# Side-chain swaps in a minibinder against a tRNA-binding domain

The target is the tRNA-binding domain of the phenylalanine–tRNA ligase beta subunit from Brucella suis biovar 1: RAAFRAFTIARVLTATRHPDADKLQVLSVDTGDGKPVQVVCGAPNARAGLVGVLGRPGDYVPGLDVTLSVGKIRGVESFGMMCSERELELSDEHNGIIDLAENAPVGTSFA

The starting minibinder has 71 residues: GEEEEQRAVDEKIDRVYDLLGELVEEYLPGEFSENEILNVLNWDAAAMKREFLAMTDEEAARFFLRKFRNR

Modelled complex:
Amino acid sequence: RAAFRAFTIARVLTATRHPDADKLQVLSVDTGDGKPVQVVCGAPNARAGLVGVLGRPGDYVPGLDVTLSVGKIRGVESFGMMCSERELELSDEHNGIIDLAENAPVGTSFA
Amino acid sequence: GEEEEQRAVDEKIDRVYDLLGELVEEYLPGEFSENEILNVLNWDAAAMKREFLAMTDEEAARFFLRKFRNR
């Protein structure tokens, strides 16, 4: 059984520049339920159309040893995290977030 | 109250984010992504709250730099 059962396969709908932080983007992330999640992200590969792995408040991220909550940076709230492989202890890859096949089953558990 | 404390935490996170990013670029270039720096501050600093506020901004930035180095 995978430790990541709570994490959701999710698609980035939009990625816009953070208004007050040049290295960050504000993502709208779809989990398949029509209620997109706002996520502030610093990964260079984050873009509209990317299918990745979303953690949300209450989820434990082993590579950081933290349980997620609602974050806020420079006035913009973040209700989750698009994960890298290193953050989920899947590999040492950390420069970008996980980028799954376009047809990955959005809305299902990443396990 | 709690709203004022949370506002102080949020404002300190904004200041410490810049400092930590500079320290990581200086001491650990290429070892950690911008996203990893962001995530540590958004969740670890917020969870610490009173302990985080008791540090100076530089002390907090160096505390989290050590967390990266010990990882």

The binder's first helix lies against target K72, I73 and R74. Its second helix crosses a largely nonpolar surface that includes target L24, V40, V66, L68 and M81, while the connecting loop runs past target R86 and H94. All structures and binding effects here are computed, not measured.

Each design is built on the template, the best design so far, and compared with it.

## 1. E36Y

E36Y is likely detrimental to binding relative to the starting template. In helix 2, E36 forms a salt bridge with target R86 and rests against target H94. Tyrosine cannot supply that charge, a plausible cost, but the variant cannot be placed reliably enough to tell.

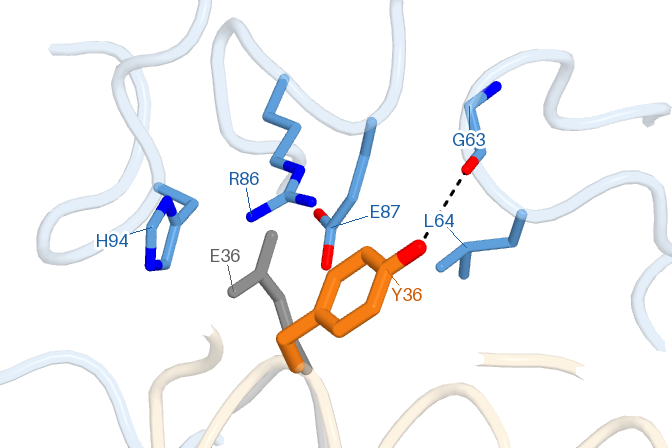
E36Y near target R86, E87 and H94, with the old side chain gray, the new one orange and target residues blue. Throughout, dashed lines are the polar contacts of just the one model drawn; some don't hold up in repeat predictions, and the text doesn't count them.

## 2. W43S

The binder bearing W43S is predicted to stick far better than the template. The helix 2 tryptophan lies across target V66, L68 and S69; serine keeps the L68 contact and hydrogen-bonds to the S69 backbone. Other contacts shift, with binder N35 gaining a hydrogen bond to the target M82 backbone, so shedding bulk may let the helix seat better. This becomes the template.

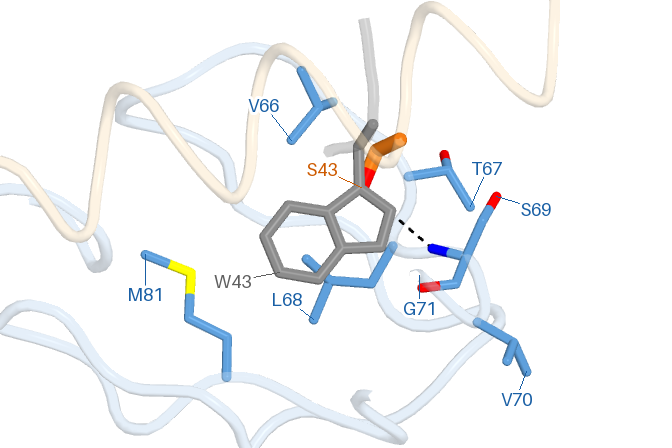
W43S beside target V66, L68 and S69.

## 3. I13W

With I13W, the complex is likely far looser. I13, in helix 1, only grazes target K72 and I73. Tryptophan makes fuller contact with I73, but binder L38 loses target L24 and binder G30 loses its hydrogen bond to target H94. The ring may gain local packing by displacing the rest of the interface.

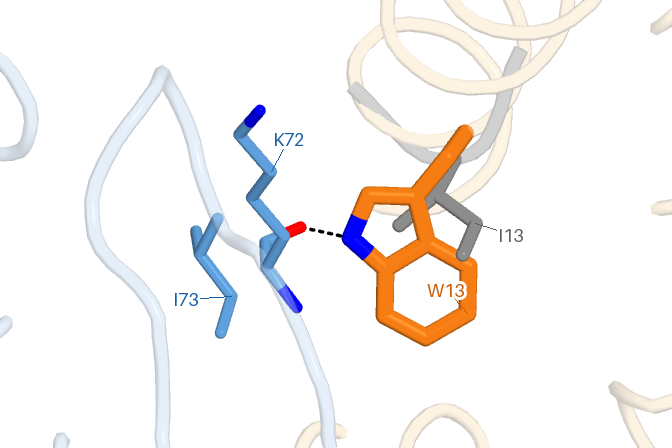
I13W beside target K72 and I73.

## 4. I13Y

The I13Y variant's affinity is estimated to be far lower than the template's. Tyrosine merely brushes target K72. As with tryptophan, binder G30 loses its bond to target H94 and binder E34 leaves target G42, suggesting that a large aromatic fits poorly here.

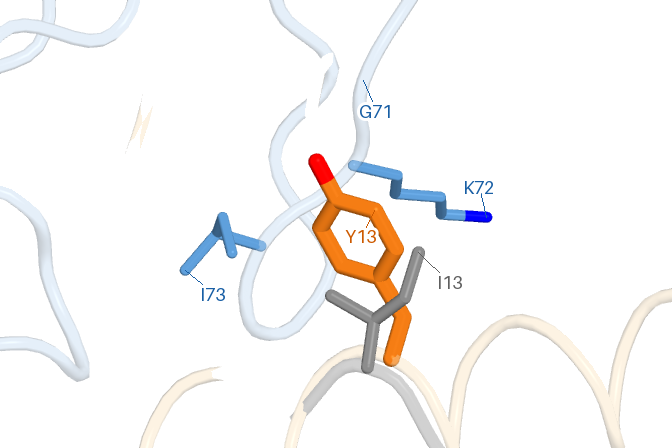
I13Y beside target G71, K72 and I73.

## 5. N42M

Next is N42M, and predicted affinity improves. From helix 2, asparagine reaches only target G71, whereas methionine extends along target G71, K72, I73 and S78. A flexible, nonpolar chain seems to suit this surface, although binder V40 loses contact with target V66. The swap joins W43S in the template.

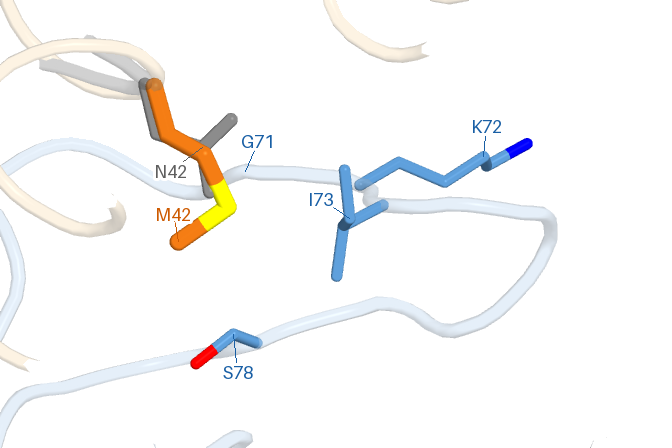
N42M with target G71, K72, I73 and S78.

## 6. E34M and S43Y

Together, E34M and S43Y are likely very detrimental to binding. In helix 2, methionine stays against target K23 but gives up target G42, along with a charge that complements the lysine. Tyrosine spreads over target V66, L68, S69 and M81 without serine's hydrogen bond. Renewed bulk at 43 is a reasonable suspect, though the swaps cannot be separated.

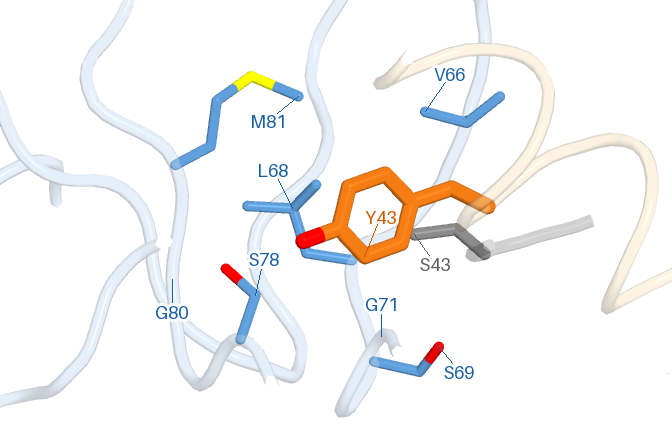
S43Y among target V66, L68, S69 and M81.

## 7. D14T

The binder bearing D14T is expected to stick less well than the template. D14, in helix 1, lies against target R74, bonding to that residue's backbone and also engaging it through its own. Threonine loses the latter hydrogen bond and removes a negative charge beside the arginine; either could matter.

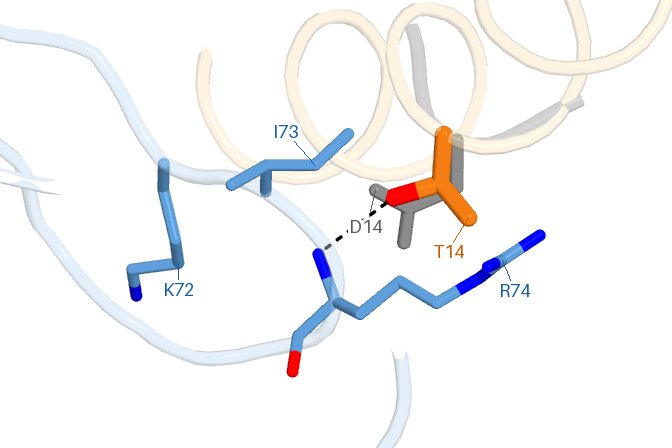
D14T beside target K72, I73 and R74.

## 8. Y17F and G30S

The complex with Y17F and G30S is likely looser. In helix 1, phenylalanine preserves tyrosine's packing against target L24 and I73. In the loop, S30 makes a backbone hydrogen bond to target H94, which glycine only skims in this template. These contacts do not explain the decline.

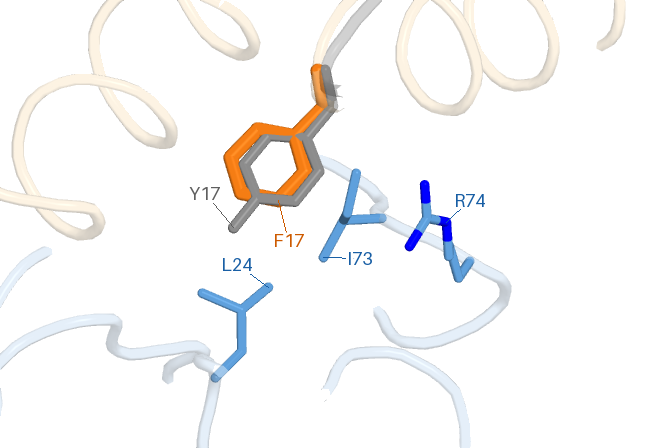
Y17F beside target L24, I73 and R74.

## 9. S33Y

For S33Y, estimated affinity is lower than the template's. The loop serine sits at the fringe of target E87 and H94. Tyrosine reaches target A43, S84 and G96 and hydrogen-bonds to target E87. The added contacts bring no net benefit, perhaps because accommodating the ring strains the loop.

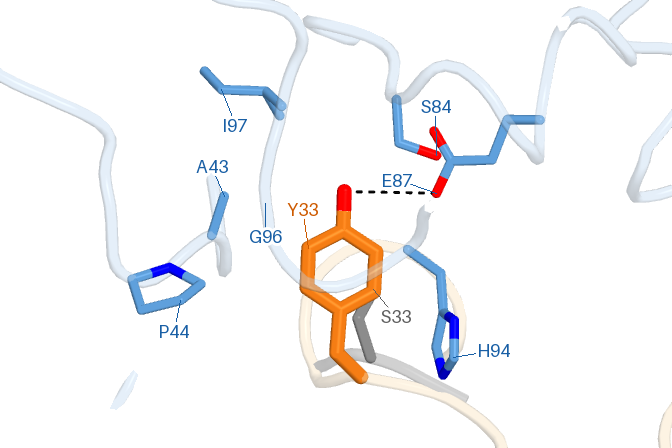
S33Y among target A43, S84, E87 and G96.

## 10. N39Y

With N39Y, predicted affinity is about maintained. N39, in helix 2, rests on target M81. Tyrosine keeps that contact and adds hydrogen bonds to target S78 and the backbones of target V40 and G80. Binder L38, M42 and S43 each lose some packing, however, which may cancel the gain. The template keeps asparagine.

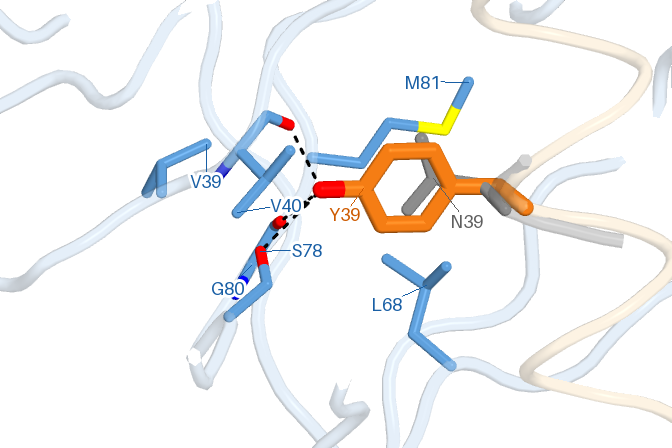
N39Y among target V40, S78, G80 and M81.

## 11. S33T

S33T is likely neutral for binding. Threonine settles against target H94, which serine hardly reaches. The loop apparently accepts an extra methyl group more readily than a ring, but the swap is not carried forward.

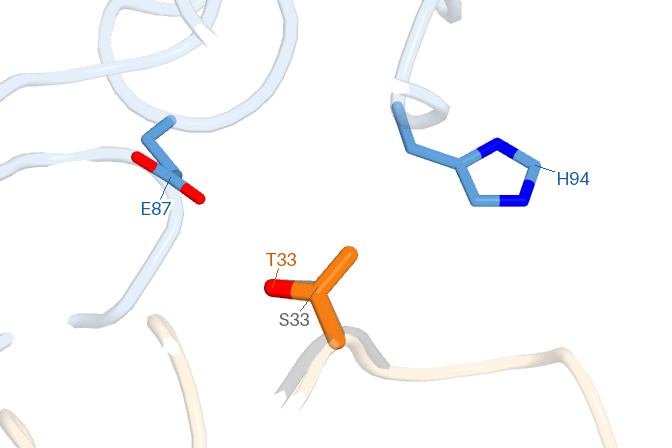
S33T beside target E87 and H94.

## 12. F32S

The binder bearing F32S is predicted to hold the target less well. F32 has only glancing contact with target R86, and serine has no lasting target contact. Farther away, binder D14 loses its backbone hydrogen bond to target R74. A nonpolar residue here may help by supporting the binder's own loop.

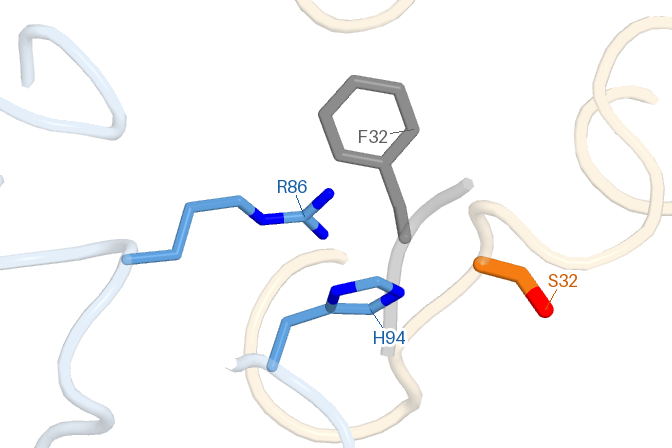
F32S near target R86 and H94.

## 13. M42Q

With M42Q, the complex is likely looser. Glutamine retains target G71 but loses target K72, I73 and S78, much like the original asparagine. Since glutamine is about as long as methionine, nonpolar character probably matters here beyond reach alone.

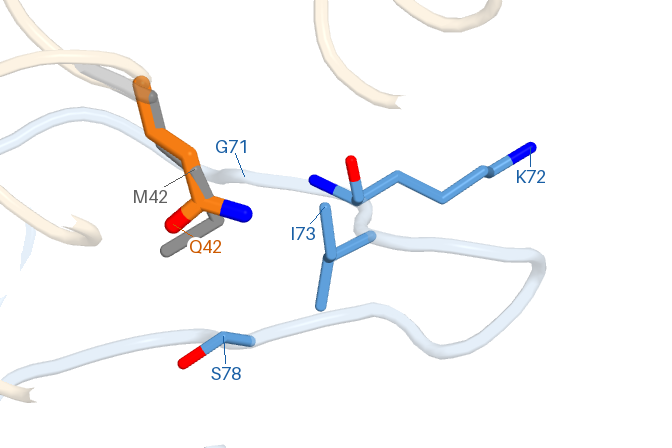
M42Q with target G71, K72, I73 and S78.

## 14. G30A and S43T

The variant with G30A and S43T has a lower estimated affinity than the template. A30 turns a marginal loop contact with target H94 into a backbone hydrogen bond. T43 meets target V66 but loses serine's contact with target L68 and its bond to the target S69 backbone. Branching may misdirect the hydroxyl, although losing the loop glycine could also contribute.

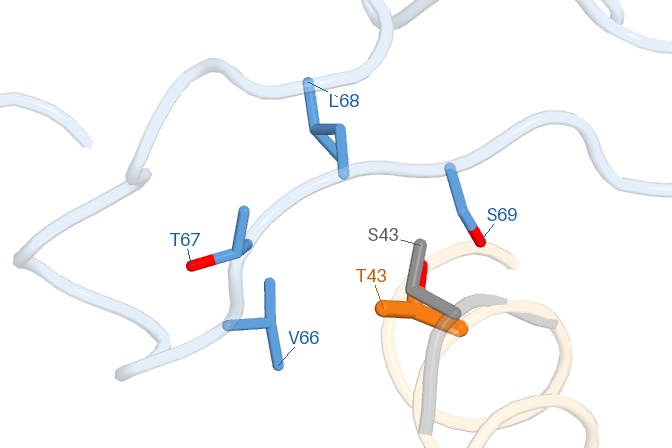
S43T beside target V66, L68 and S69.

## 15. D14Y and R71F

D14Y and R71F come together, and predicted affinity worsens sharply. Y14 lies against target A21, I73 and R74 but lacks aspartate's hydrogen bonds, and binder D18 loses its salt bridge to that arginine. At the binder's C-terminus, F71 keeps contact with target L64 but drops the bond to the target G63 backbone. Both swaps sacrifice polar contacts, so neither can take the blame alone.

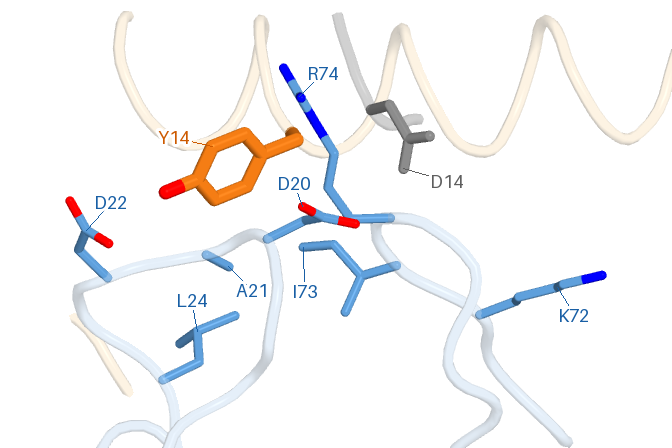
D14Y among target A21, I73 and R74.

## 16. Y17D and F32Q

The pairing of Y17D and F32Q is likely very detrimental to binding. In the template, Y17 covers target L24 and I73, while F32 just reaches target R86. The variant has no dependable bound arrangement, so its contacts are unknown. Putting a charge on a nonpolar patch could be costly, as could making position 32 polar.

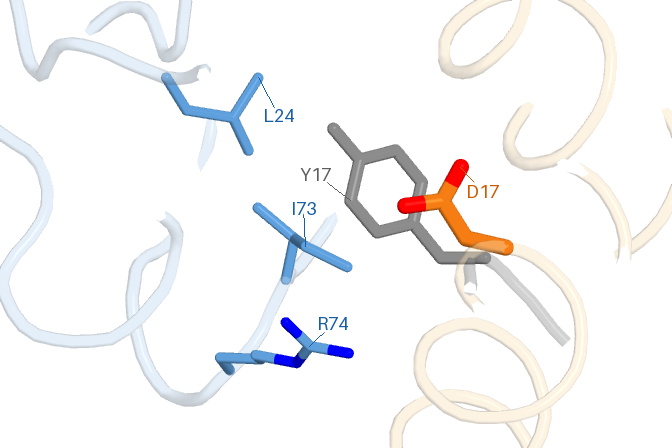
Y17D, laid onto the earlier design's pose, near target L24, I73 and R74.

## 17. F32V and D44G

The binder bearing F32V and D44G is predicted to stick better than the template. Valine, like phenylalanine, only grazes target R86, and glycine removes a faint helix 2 contact with target V66. Binder S43 now packs against V66, though binder R71 comes near the like-charged target R86. Removing an acid beside a nonpolar patch may help while valine keeps position 32 hydrophobic, but neither effect is isolated. Both swaps enter the template.

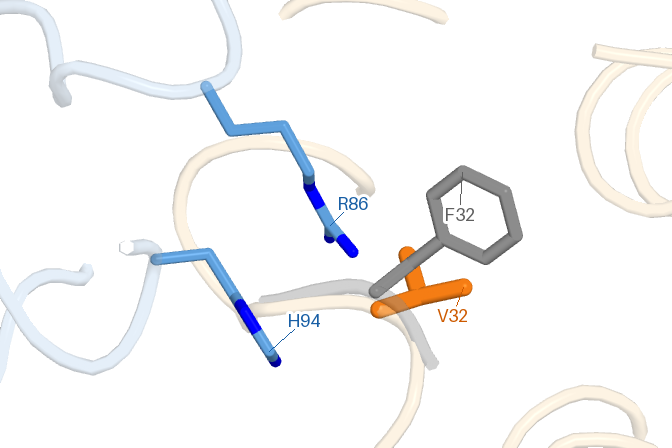
F32V near target R86 and H94.

## 18. E31K

The complex with E31K is likely about as tight as the template's. This loop position hydrogen-bonds to target R86 through its backbone both before and after, which may explain why reversing the side-chain charge matters so little. The template keeps glutamate.

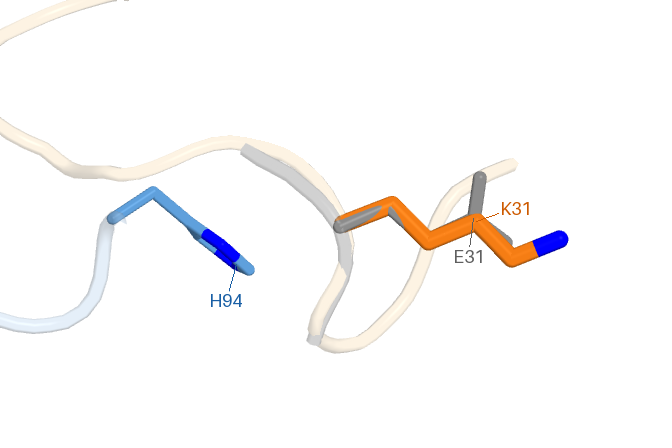
E31K near target H94.

## 19. L38R

The L38R variant's affinity is estimated to be far lower than the template's. L38, in helix 2, nestles among target L24, V40 and I73. Arginine retains only V40, adding a hydrogen bond to its backbone, and binder D14 and M42 also lose contacts. That bond probably cannot repay the lost packing and the cost of a charge in hydrophobic surroundings.

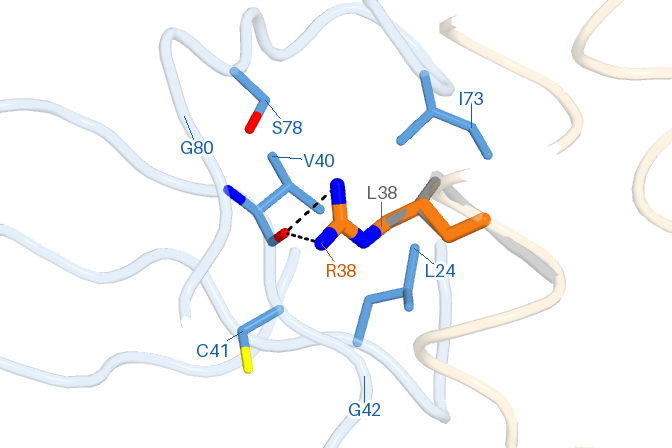
L38R among target L24, V40 and I73.

## The best design and what the target wants

Design 17 ranks highest, carrying F32V, N42M, W43S and D44G. It is predicted to bind far better than the start, with a confidently modelled interface.

Its sequence is: GEEEEQRAVDEKIDRVYDLLGELVEEYLPGEVSENEILNVLMSGAAAMKREFLAMTDEEAARFFLRKFRNR

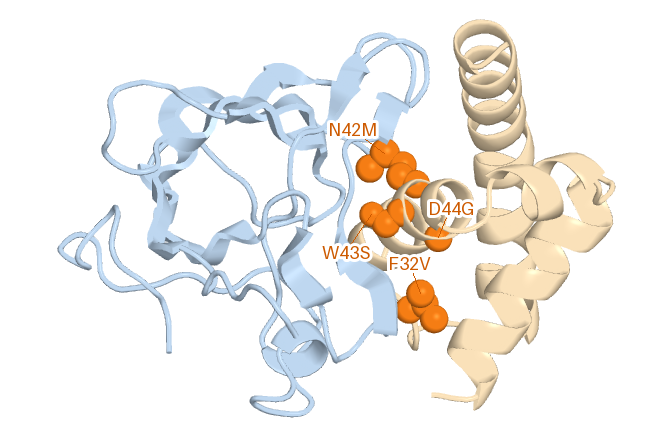
The final complex, with the target pale blue, the binder pale orange and side chains that differ from the start as orange spheres.

The predictions favor a hydrophobic centre, with binder Y17 and L38 covering target L24 and I73, and a flexible, nonpolar methionine at 42 extending the packing to target S78. At binder position 43 they favor a small serine that bonds to the target S69 backbone. Around this centre, they favor keeping the binder's acids opposite the target's arginines: D14 and D18 at R74, and E36 at R86. Binder N35 also anchors helix 2 to the target backbone, though neither it nor D18 is varied.

In the binder's loop, the predictions favor a nonpolar residue at 32 and a small one at 33, while 31 tolerates charge reversal. Glycines at 30 and 44 are supported only by paired swaps. The choices to avoid are large aromatics at 13, 33 and 43, arginine at 38 and amides at 42. Extra contacts from a bigger side chain are worth little here when the rest of the interface has to give way.